Side-chain edits to a nanobody against a Haladaptatus DUF7344 protein

The target is a DUF7344 domain-containing protein from Haladaptatus, or possibly one domain of it: MARDTEDTLYDILLDPSLDDDVYRALASRRRRYAVYALMEWDRVSMDELADVLTGWLYASEYRMATPDDRNRLITELRHEHVHMLRKAGLAGYDSSGDGLVLPELAYPVARLLRWARRNEYPN

The starting binder is a nanobody, numbered here sequentially along its chain: QVQLVESGGGLVQVGGSLRLSCVVSGSGVSLKDVGWYRQAPGKRREMVADIINGSFIDYAGSVKGRFTISRDNAKKTSYLQMNNVKPEDTGVYYCRLEFFLGYWGQGTQVTVSS

Folding the sequences together gives this model.
């Protein structure tokens, strides 16, 4: 792309907005997929997020998710993943408190996530 | 199912203006990462304007200062305002949602008369 004087991967990876919390949050495939879902929709409920992630994770492994797989994922999301994402500024609650949304991101974080999404998530 | 419909194309004189629209059918779909692309005859499809995370806007160098991308999330519509058009702006214009990569509209033809 012709616009891109600050878009080298090196410059993005060294930006201070990519702090330890961001790296820790993105170290899990489940958390990265959760962020991708928040990038694609205005908001998602916890149940909707679990449904989307169950579909994406198990489709990429060419197997069907069981009800137990989904229940386990909801438990993980509620008790660990959402907390880590919120601490990193990668998830927030909407005004109602029921929905999860993608907060406003620093430019380097937004660019890293766009690059990661393009290269990781099958379309 | 997400669908995209471009409109507003047509014949325009050099130096003139057009406003393109892209309506996204899909309740709850985010337009924070919507972009506009064009394809001239015999060329590859290329980015024209791009919104990143709702706040950052990039333009192709050839259109910077002449084109403006915007969005209205309530109407699920993106706009491309094309001012001071040139013959090289001729082509089919498409909108795209970055995170719905298989979702292209049919495009809208823009023809700049020289």

Every structure and binding outcome described here is computed, not measured.

The site has two main parts. One is a helix end and loop carrying the target's Glu40, Trp41 and Asp42, which the binder's CDR1 meets through backbone hydrogen bonds and packing. The other runs from target Leu105 into a helix bearing Tyr107, Ala110 and arginines 111, 114, 117 and 118. CDR2 lies against this stretch, and CDR3 reaches both parts. Each variant is built on the current lead, the best design so far, and compared with it.

Following the CDR2 edits Ile52 to Leu and Ser55 to Ala, the binder is predicted to bind far more weakly. Leu52 keeps isoleucine's packing on target Arg111 and Arg114 and adds Tyr107 and Ala110, while position 55 only grazes the target in either form. These contacts do not explain the drop, and the starting design remains the lead.

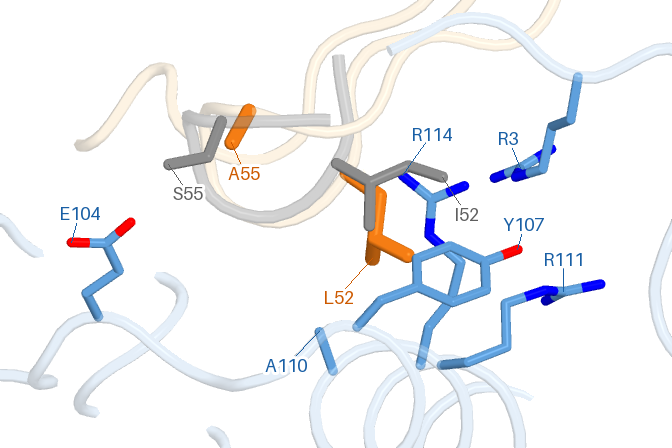
Ile52 to Leu and Ser55 to Ala near target Glu104, Tyr107, Ala110, Arg111 and Arg114, with old side chains gray, new ones orange and target residues blue. Dashes in these pictures mark polar contacts in a single prediction; some don't hold up in repeat predictions, and the text doesn't count them.

The variant Gly28 to Tyr, in CDR1, brings a predicted loss of affinity. Gly28 makes a backbone-to-backbone hydrogen bond with target Asp42, whereas tyrosine merely brushes Trp41. Binder Ser30 and Asn53 also lose packing, although Asp58 gains contacts with target Tyr107 and Arg111. Glycine can adopt backbone angles that strain other residues, and this loop may need that freedom.

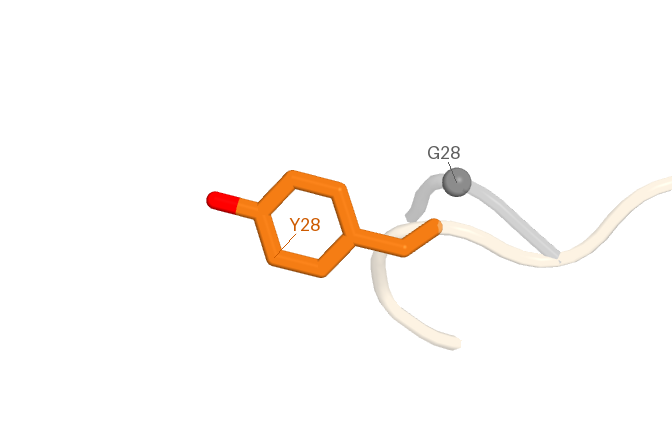
Gly28 to Tyr, with the old binder laid onto the new pose and no target residue close enough to draw.

Once Asp50 to Trp in CDR2 and Phe100 to His in CDR3 are made, the modelled interaction is undermined. His100 preserves the packing on target Glu40 and Trp41 and adds a hydrogen bond to the Glu40 backbone. Neutral Trp50, however, cannot replace aspartate's salt bridge with target Arg114, and binder Ile51 loses its backbone bond to that arginine. Binder Glu98 picks up a bridge to Arg114, but the disruption there remains a plausible cost.

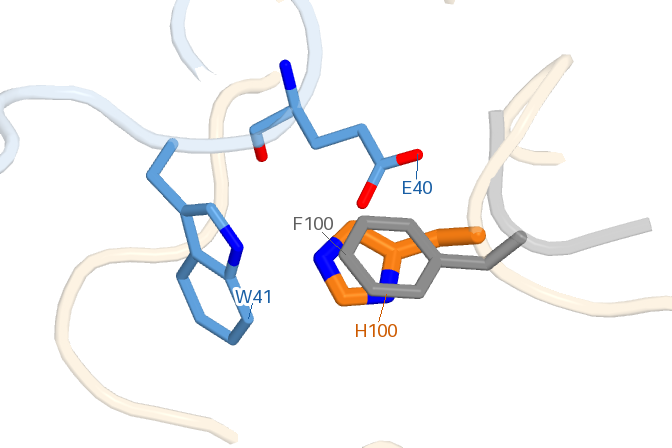
Phe100 to His beside target Glu40 and Trp41.

The interaction made by the Ile52 to Met variant is predicted to gain strength over the current lead. Methionine extends the packing from target Arg111 and Arg114 to Tyr107 and Ala110. Leucine reached the same residues, so reach alone is not the explanation. An unbranched, flexible chain may settle better against this helix, though the leucine variant also carried a second edit. Met52 is carried forward.

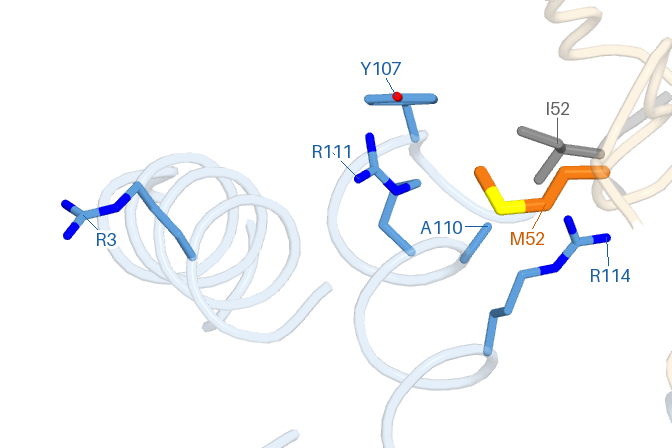
Ile52 to Met against target Tyr107, Ala110, Arg111 and Arg114.

For the variant with Val29 to Leu in CDR1 and Phe56 to Leu in CDR2, predicted affinity declines sharply. In the lead, Val29 rests on target Trp41, and Phe56 on Tyr107 and Ala110. The variant cannot be placed reliably on the target, so its contacts are unknown. Losing the flat ring at 56 may matter, but either edit could be responsible.

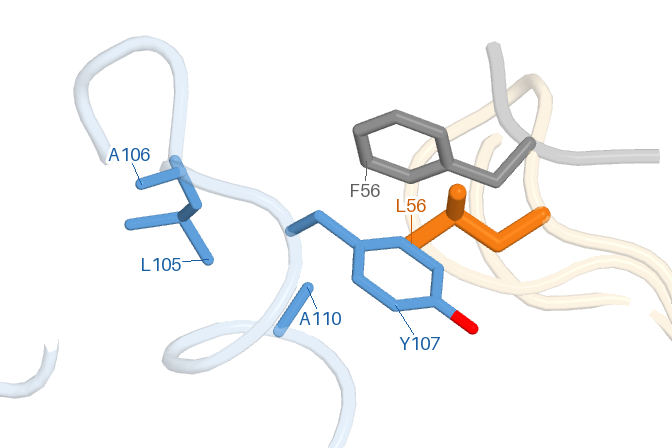
Phe56 to Leu near target Leu105, Ala106, Tyr107 and Ala110.

In the presence of Phe56 to Tyr and the CDR3 edit Leu101 to Tyr, modelled binding appears enhanced. Tyr56 retains the ring's packing on target Tyr107 and Ala110, adds Ala106, and hydrogen bonds to the backbone of Leu105 and Tyr107. Tyr101 lies against target Trp56 and Pro122, where leucine made only glancing contact with Trp56 and Asn123. Tyrosine offers both a broad face and a hydroxyl, and either position could supply the gain. Both edits join the lead.

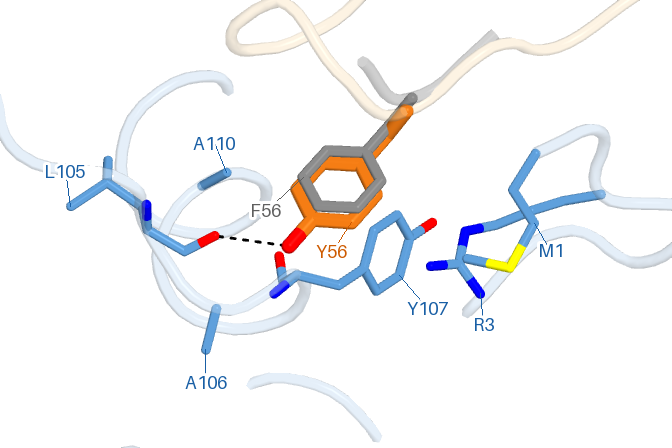
Phe56 to Tyr alongside target Leu105, Ala106, Tyr107 and Ala110.

Following the CDR3 edits Phe99 to Ile and Tyr101 to Phe, the binder is expected to bind about as strongly as before. Ile99 broadens the packing from target Glu40 to Met39, Arg114 and Arg117. Phe101 loses hold of target Trp56 and Pro122, and binder Arg96 comes near the like-charged target Arg118. Gains and losses may cancel, and the lead is unchanged.

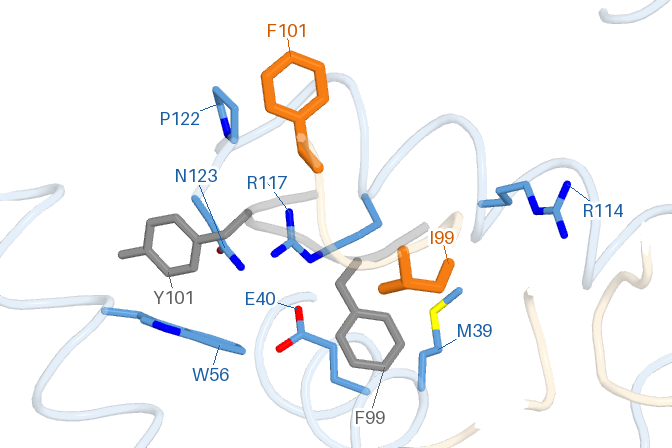
Phe99 to Ile and Tyr101 to Phe among target Met39, Glu40, Trp56, Arg114, Arg117, Pro122 and Asn123.

The variant Tyr59 to Leu, in CDR2, leaves predicted affinity roughly level. Tyrosine only skims target Ala2, and leucine makes no lasting contact, so this position seems to contribute little. The lead keeps Tyr59.

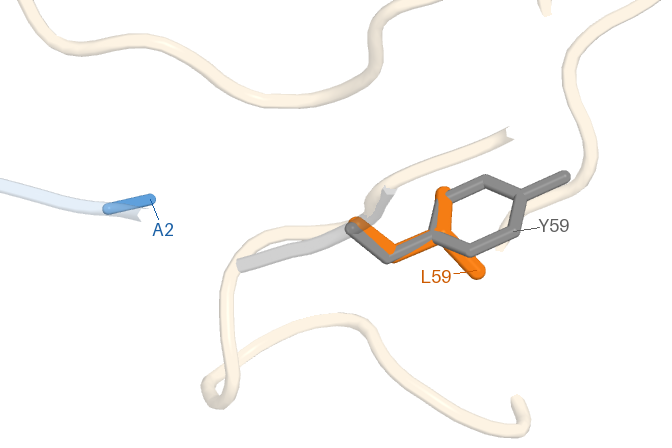
Tyr59 to Leu near target Ala2.

Once Gly28 to Val is made, the predicted interaction is severely undermined. The backbone bond to target Asp42 disappears, leaving faint contact with Trp41 and Asp42, and binder Ser30 stops packing on Glu40. Valine branches next to the backbone and restricts its angles, which fits the idea that this loop needs glycine's freedom.

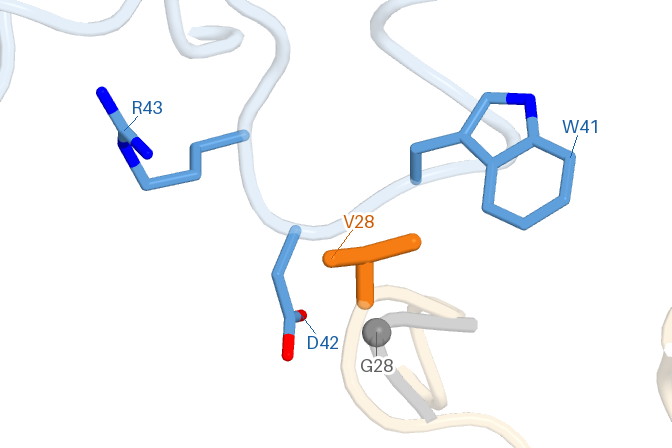
Gly28 to Val beside target Trp41, Asp42 and Arg43.

The variant combining Val29 to Met with Phe99 to Leu makes a stronger modelled interaction than the current lead. The longer Met29 covers target Glu40 as well as Trp41. Leu99 stays on Glu40 and makes a backbone hydrogen bond to target Arg117, while binder Glu98 trades its own backbone bond to that arginine for a salt bridge. Binder Phe100 gives up some packing. Wider coverage and better charge pairing may both help, and the two edits are kept together.

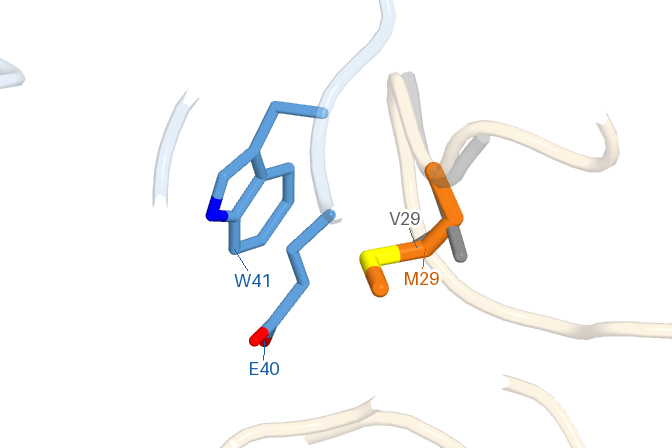
Val29 to Met against target Glu40 and Trp41.

For the variant with Asn53 to Arg in CDR2 and Tyr101 to Gln, computed affinity declines steeply. Asn53 bonds to the backbone of target Leu105 and packs on Leu105 and Ala110, whereas the long arginine goes to Met39 and Leu102. Position 101 leaves target Trp56 for Tyr121. The whole binder shifts, forming new salt bridges but losing the contacts of Gly28 and Met29 with target residues 40 to 42. The new bridges apparently cannot make up for the original fit.

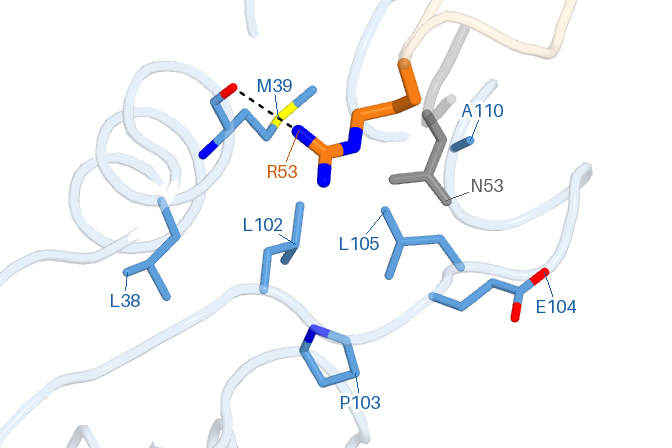
Asn53 to Arg among target Met39, Leu102, Leu105 and Ala110.

In the presence of Tyr56 to Ile and Tyr101 to Val, predicted binding appears greatly diminished. No dependable pose emerges. Neither smaller, branched side chain can reproduce the aromatic packing, on target Tyr107 and Trp56 respectively, and isoleucine has no hydroxyl to offer the target backbone. Either loss could account for the result.

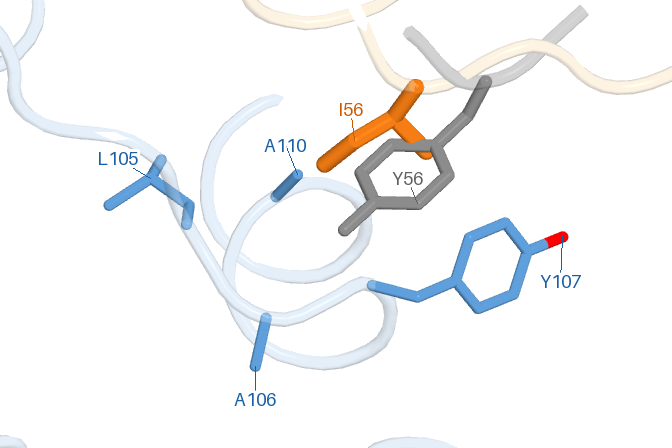
Tyr56 to Ile near target Leu105, Ala106, Tyr107 and Ala110.

Following Ser30 to Lys in CDR1 and Leu99 to Phe, the binder is predicted to bind much more weakly. Again the model finds no trustworthy placement. In the lead, Ser30 pairs its backbone with target Glu40 and packs on Trp41. Earlier leads accommodated Phe99, so suspicion falls on lysine, which may be too long here despite the attractive acidic residues nearby.

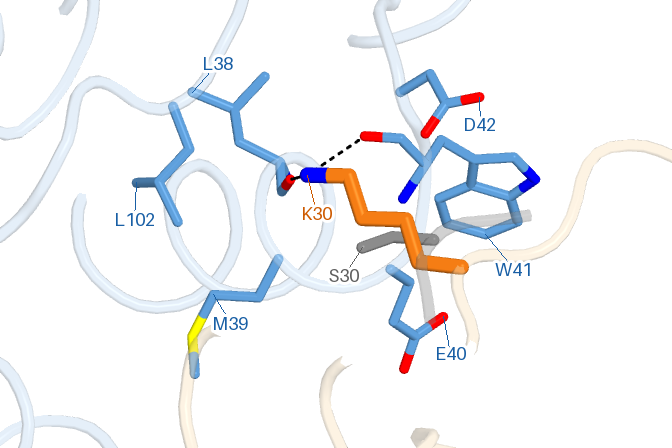
Ser30 to Lys near target Glu40, Trp41 and Asp42.

The variant with Ser30 to Tyr and the CDR2 edit Asp58 to Thr shows a predicted affinity loss. Tyr30 packs on target Asp42 in place of serine's contacts with Glu40 and Trp41. Binder Gly28 switches its hydrogen bond from Asp42 to Trp41, and Met29 loses Trp41. Position 58 gives up only a light touch on target Thr5, so the displaced CDR1 is the likelier cause.

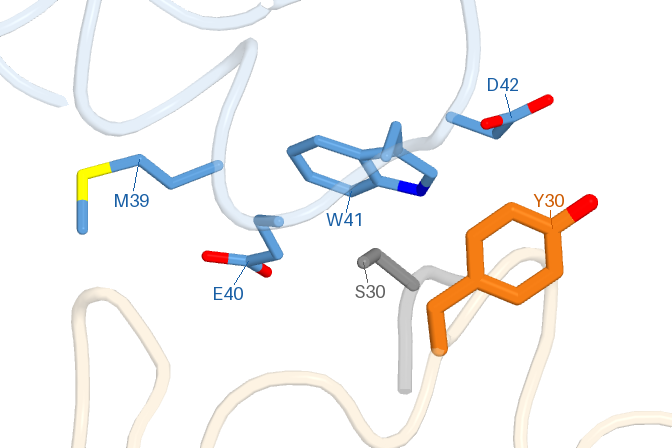
Ser30 to Tyr beside target Glu40, Trp41 and Asp42.

Once Ser30 to Gly and Ser55 to Thr are made, the computed interaction is heavily undermined. Gly30 loses the backbone bond to target Glu40 and the packing on Trp41, while Thr55 just grazes Glu104, where serine had no steady contact. Binder Asn53 also loses its bond to target Leu105. Smallness alone may not suffice at 30, although the edit at 55 could share the blame.

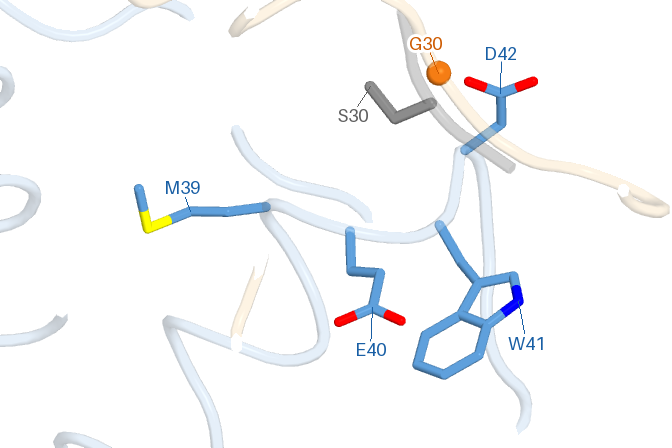
Ser30 to Gly near target Glu40, Trp41 and Asp42.

The variant with Ser55 to Arg and Tyr56 to Arg is predicted to lose strength against the current lead. Arg55 forms a new salt bridge with target Glu104. Arg56 still packs on and hydrogen bonds to target Tyr107, but loses the Leu105 bond and the packing on Ala106 and Ala110. An exposed salt bridge probably does not repay the loss of a ring seated on this largely nonpolar patch.

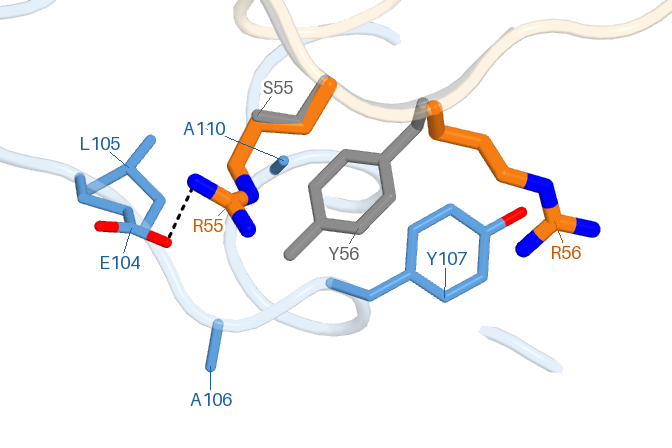
Ser55 to Arg and Tyr56 to Arg near target Glu104, Leu105, Ala106, Tyr107 and Ala110.

For the variant with the CDR1 edits Gly28 to Ser and Asp33 to Glu, predicted affinity declines markedly. Ser28 keeps the backbone bond to target Asp42, and Glu33 keeps the salt bridge to Arg114 while adding packing on Met39. The contacts do not explain the loss. Backbone strain at 28 would fit the other glycine replacements, but this pair cannot establish it.

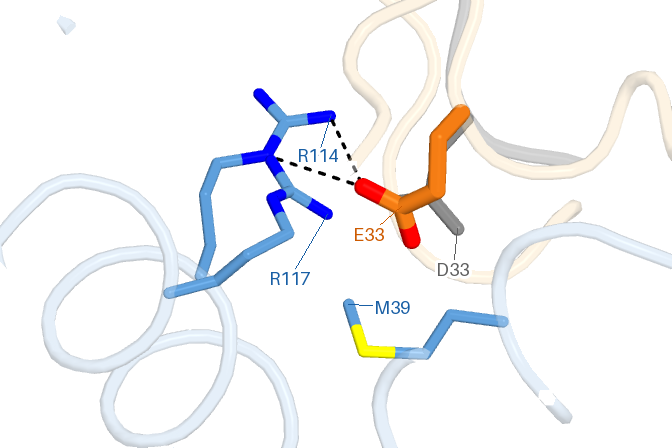
Asp33 to Glu among target Met39, Arg114 and Arg117.

The best design overall carries Val29 to Met, Ile52 to Met, Phe56 to Tyr, Phe99 to Leu and Leu101 to Tyr. It is predicted to bind far better than the start, with a confidently modelled interface: QVQLVESGGGLVQVGGSLRLSCVVSGSGMSLKDVGWYRQAPGKRREMVADIMNGSYIDYAGSVKGRFTISRDNAKKTSYLQMNNVKPEDTGVYYCRLELFYGYWGQGTQVTVSS

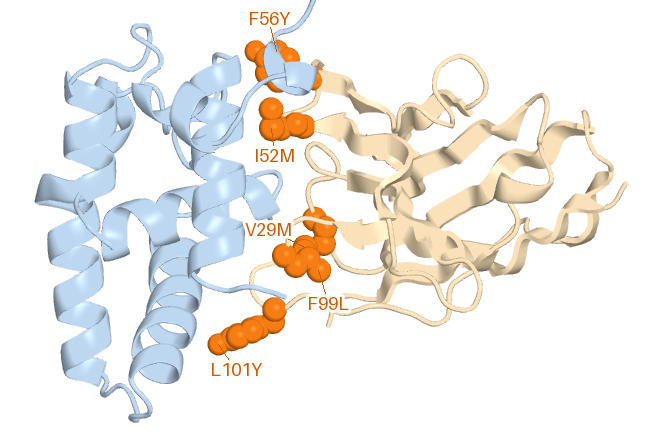
The whole final complex, with the target pale blue, the binder pale orange and side chains that differ from the start as orange spheres.

Against this target, the predictions favor a CDR1 that keeps its backbone paired with target Glu40 and Asp42, using Gly28 and Ser30, with Met29 lying over Glu40 and Trp41. In CDR2 they favor flexible, nonpolar Met52 on the helix, compact Asn53 at target Leu105, and an aromatic ring at 56, preferably a tyrosine that can also bond to the target backbone. The best design meets target Arg114, Arg117 and Arg118 with acidic Asp33, Asp50 and Glu98, and target Asp42 with framework Lys76. Its CDR3 supplies a nonpolar side chain at 99 against Glu40, and rings at 100 and 101 against target Trp56.

The predictions disfavor replacing Gly28, enlarging or removing the side chain at 30, giving up the ring at 56, and trading established packing for new salt bridges. Most of these preferences come from paired edits, so they are less certain than those for Gly28 and Met52, which are tested alone.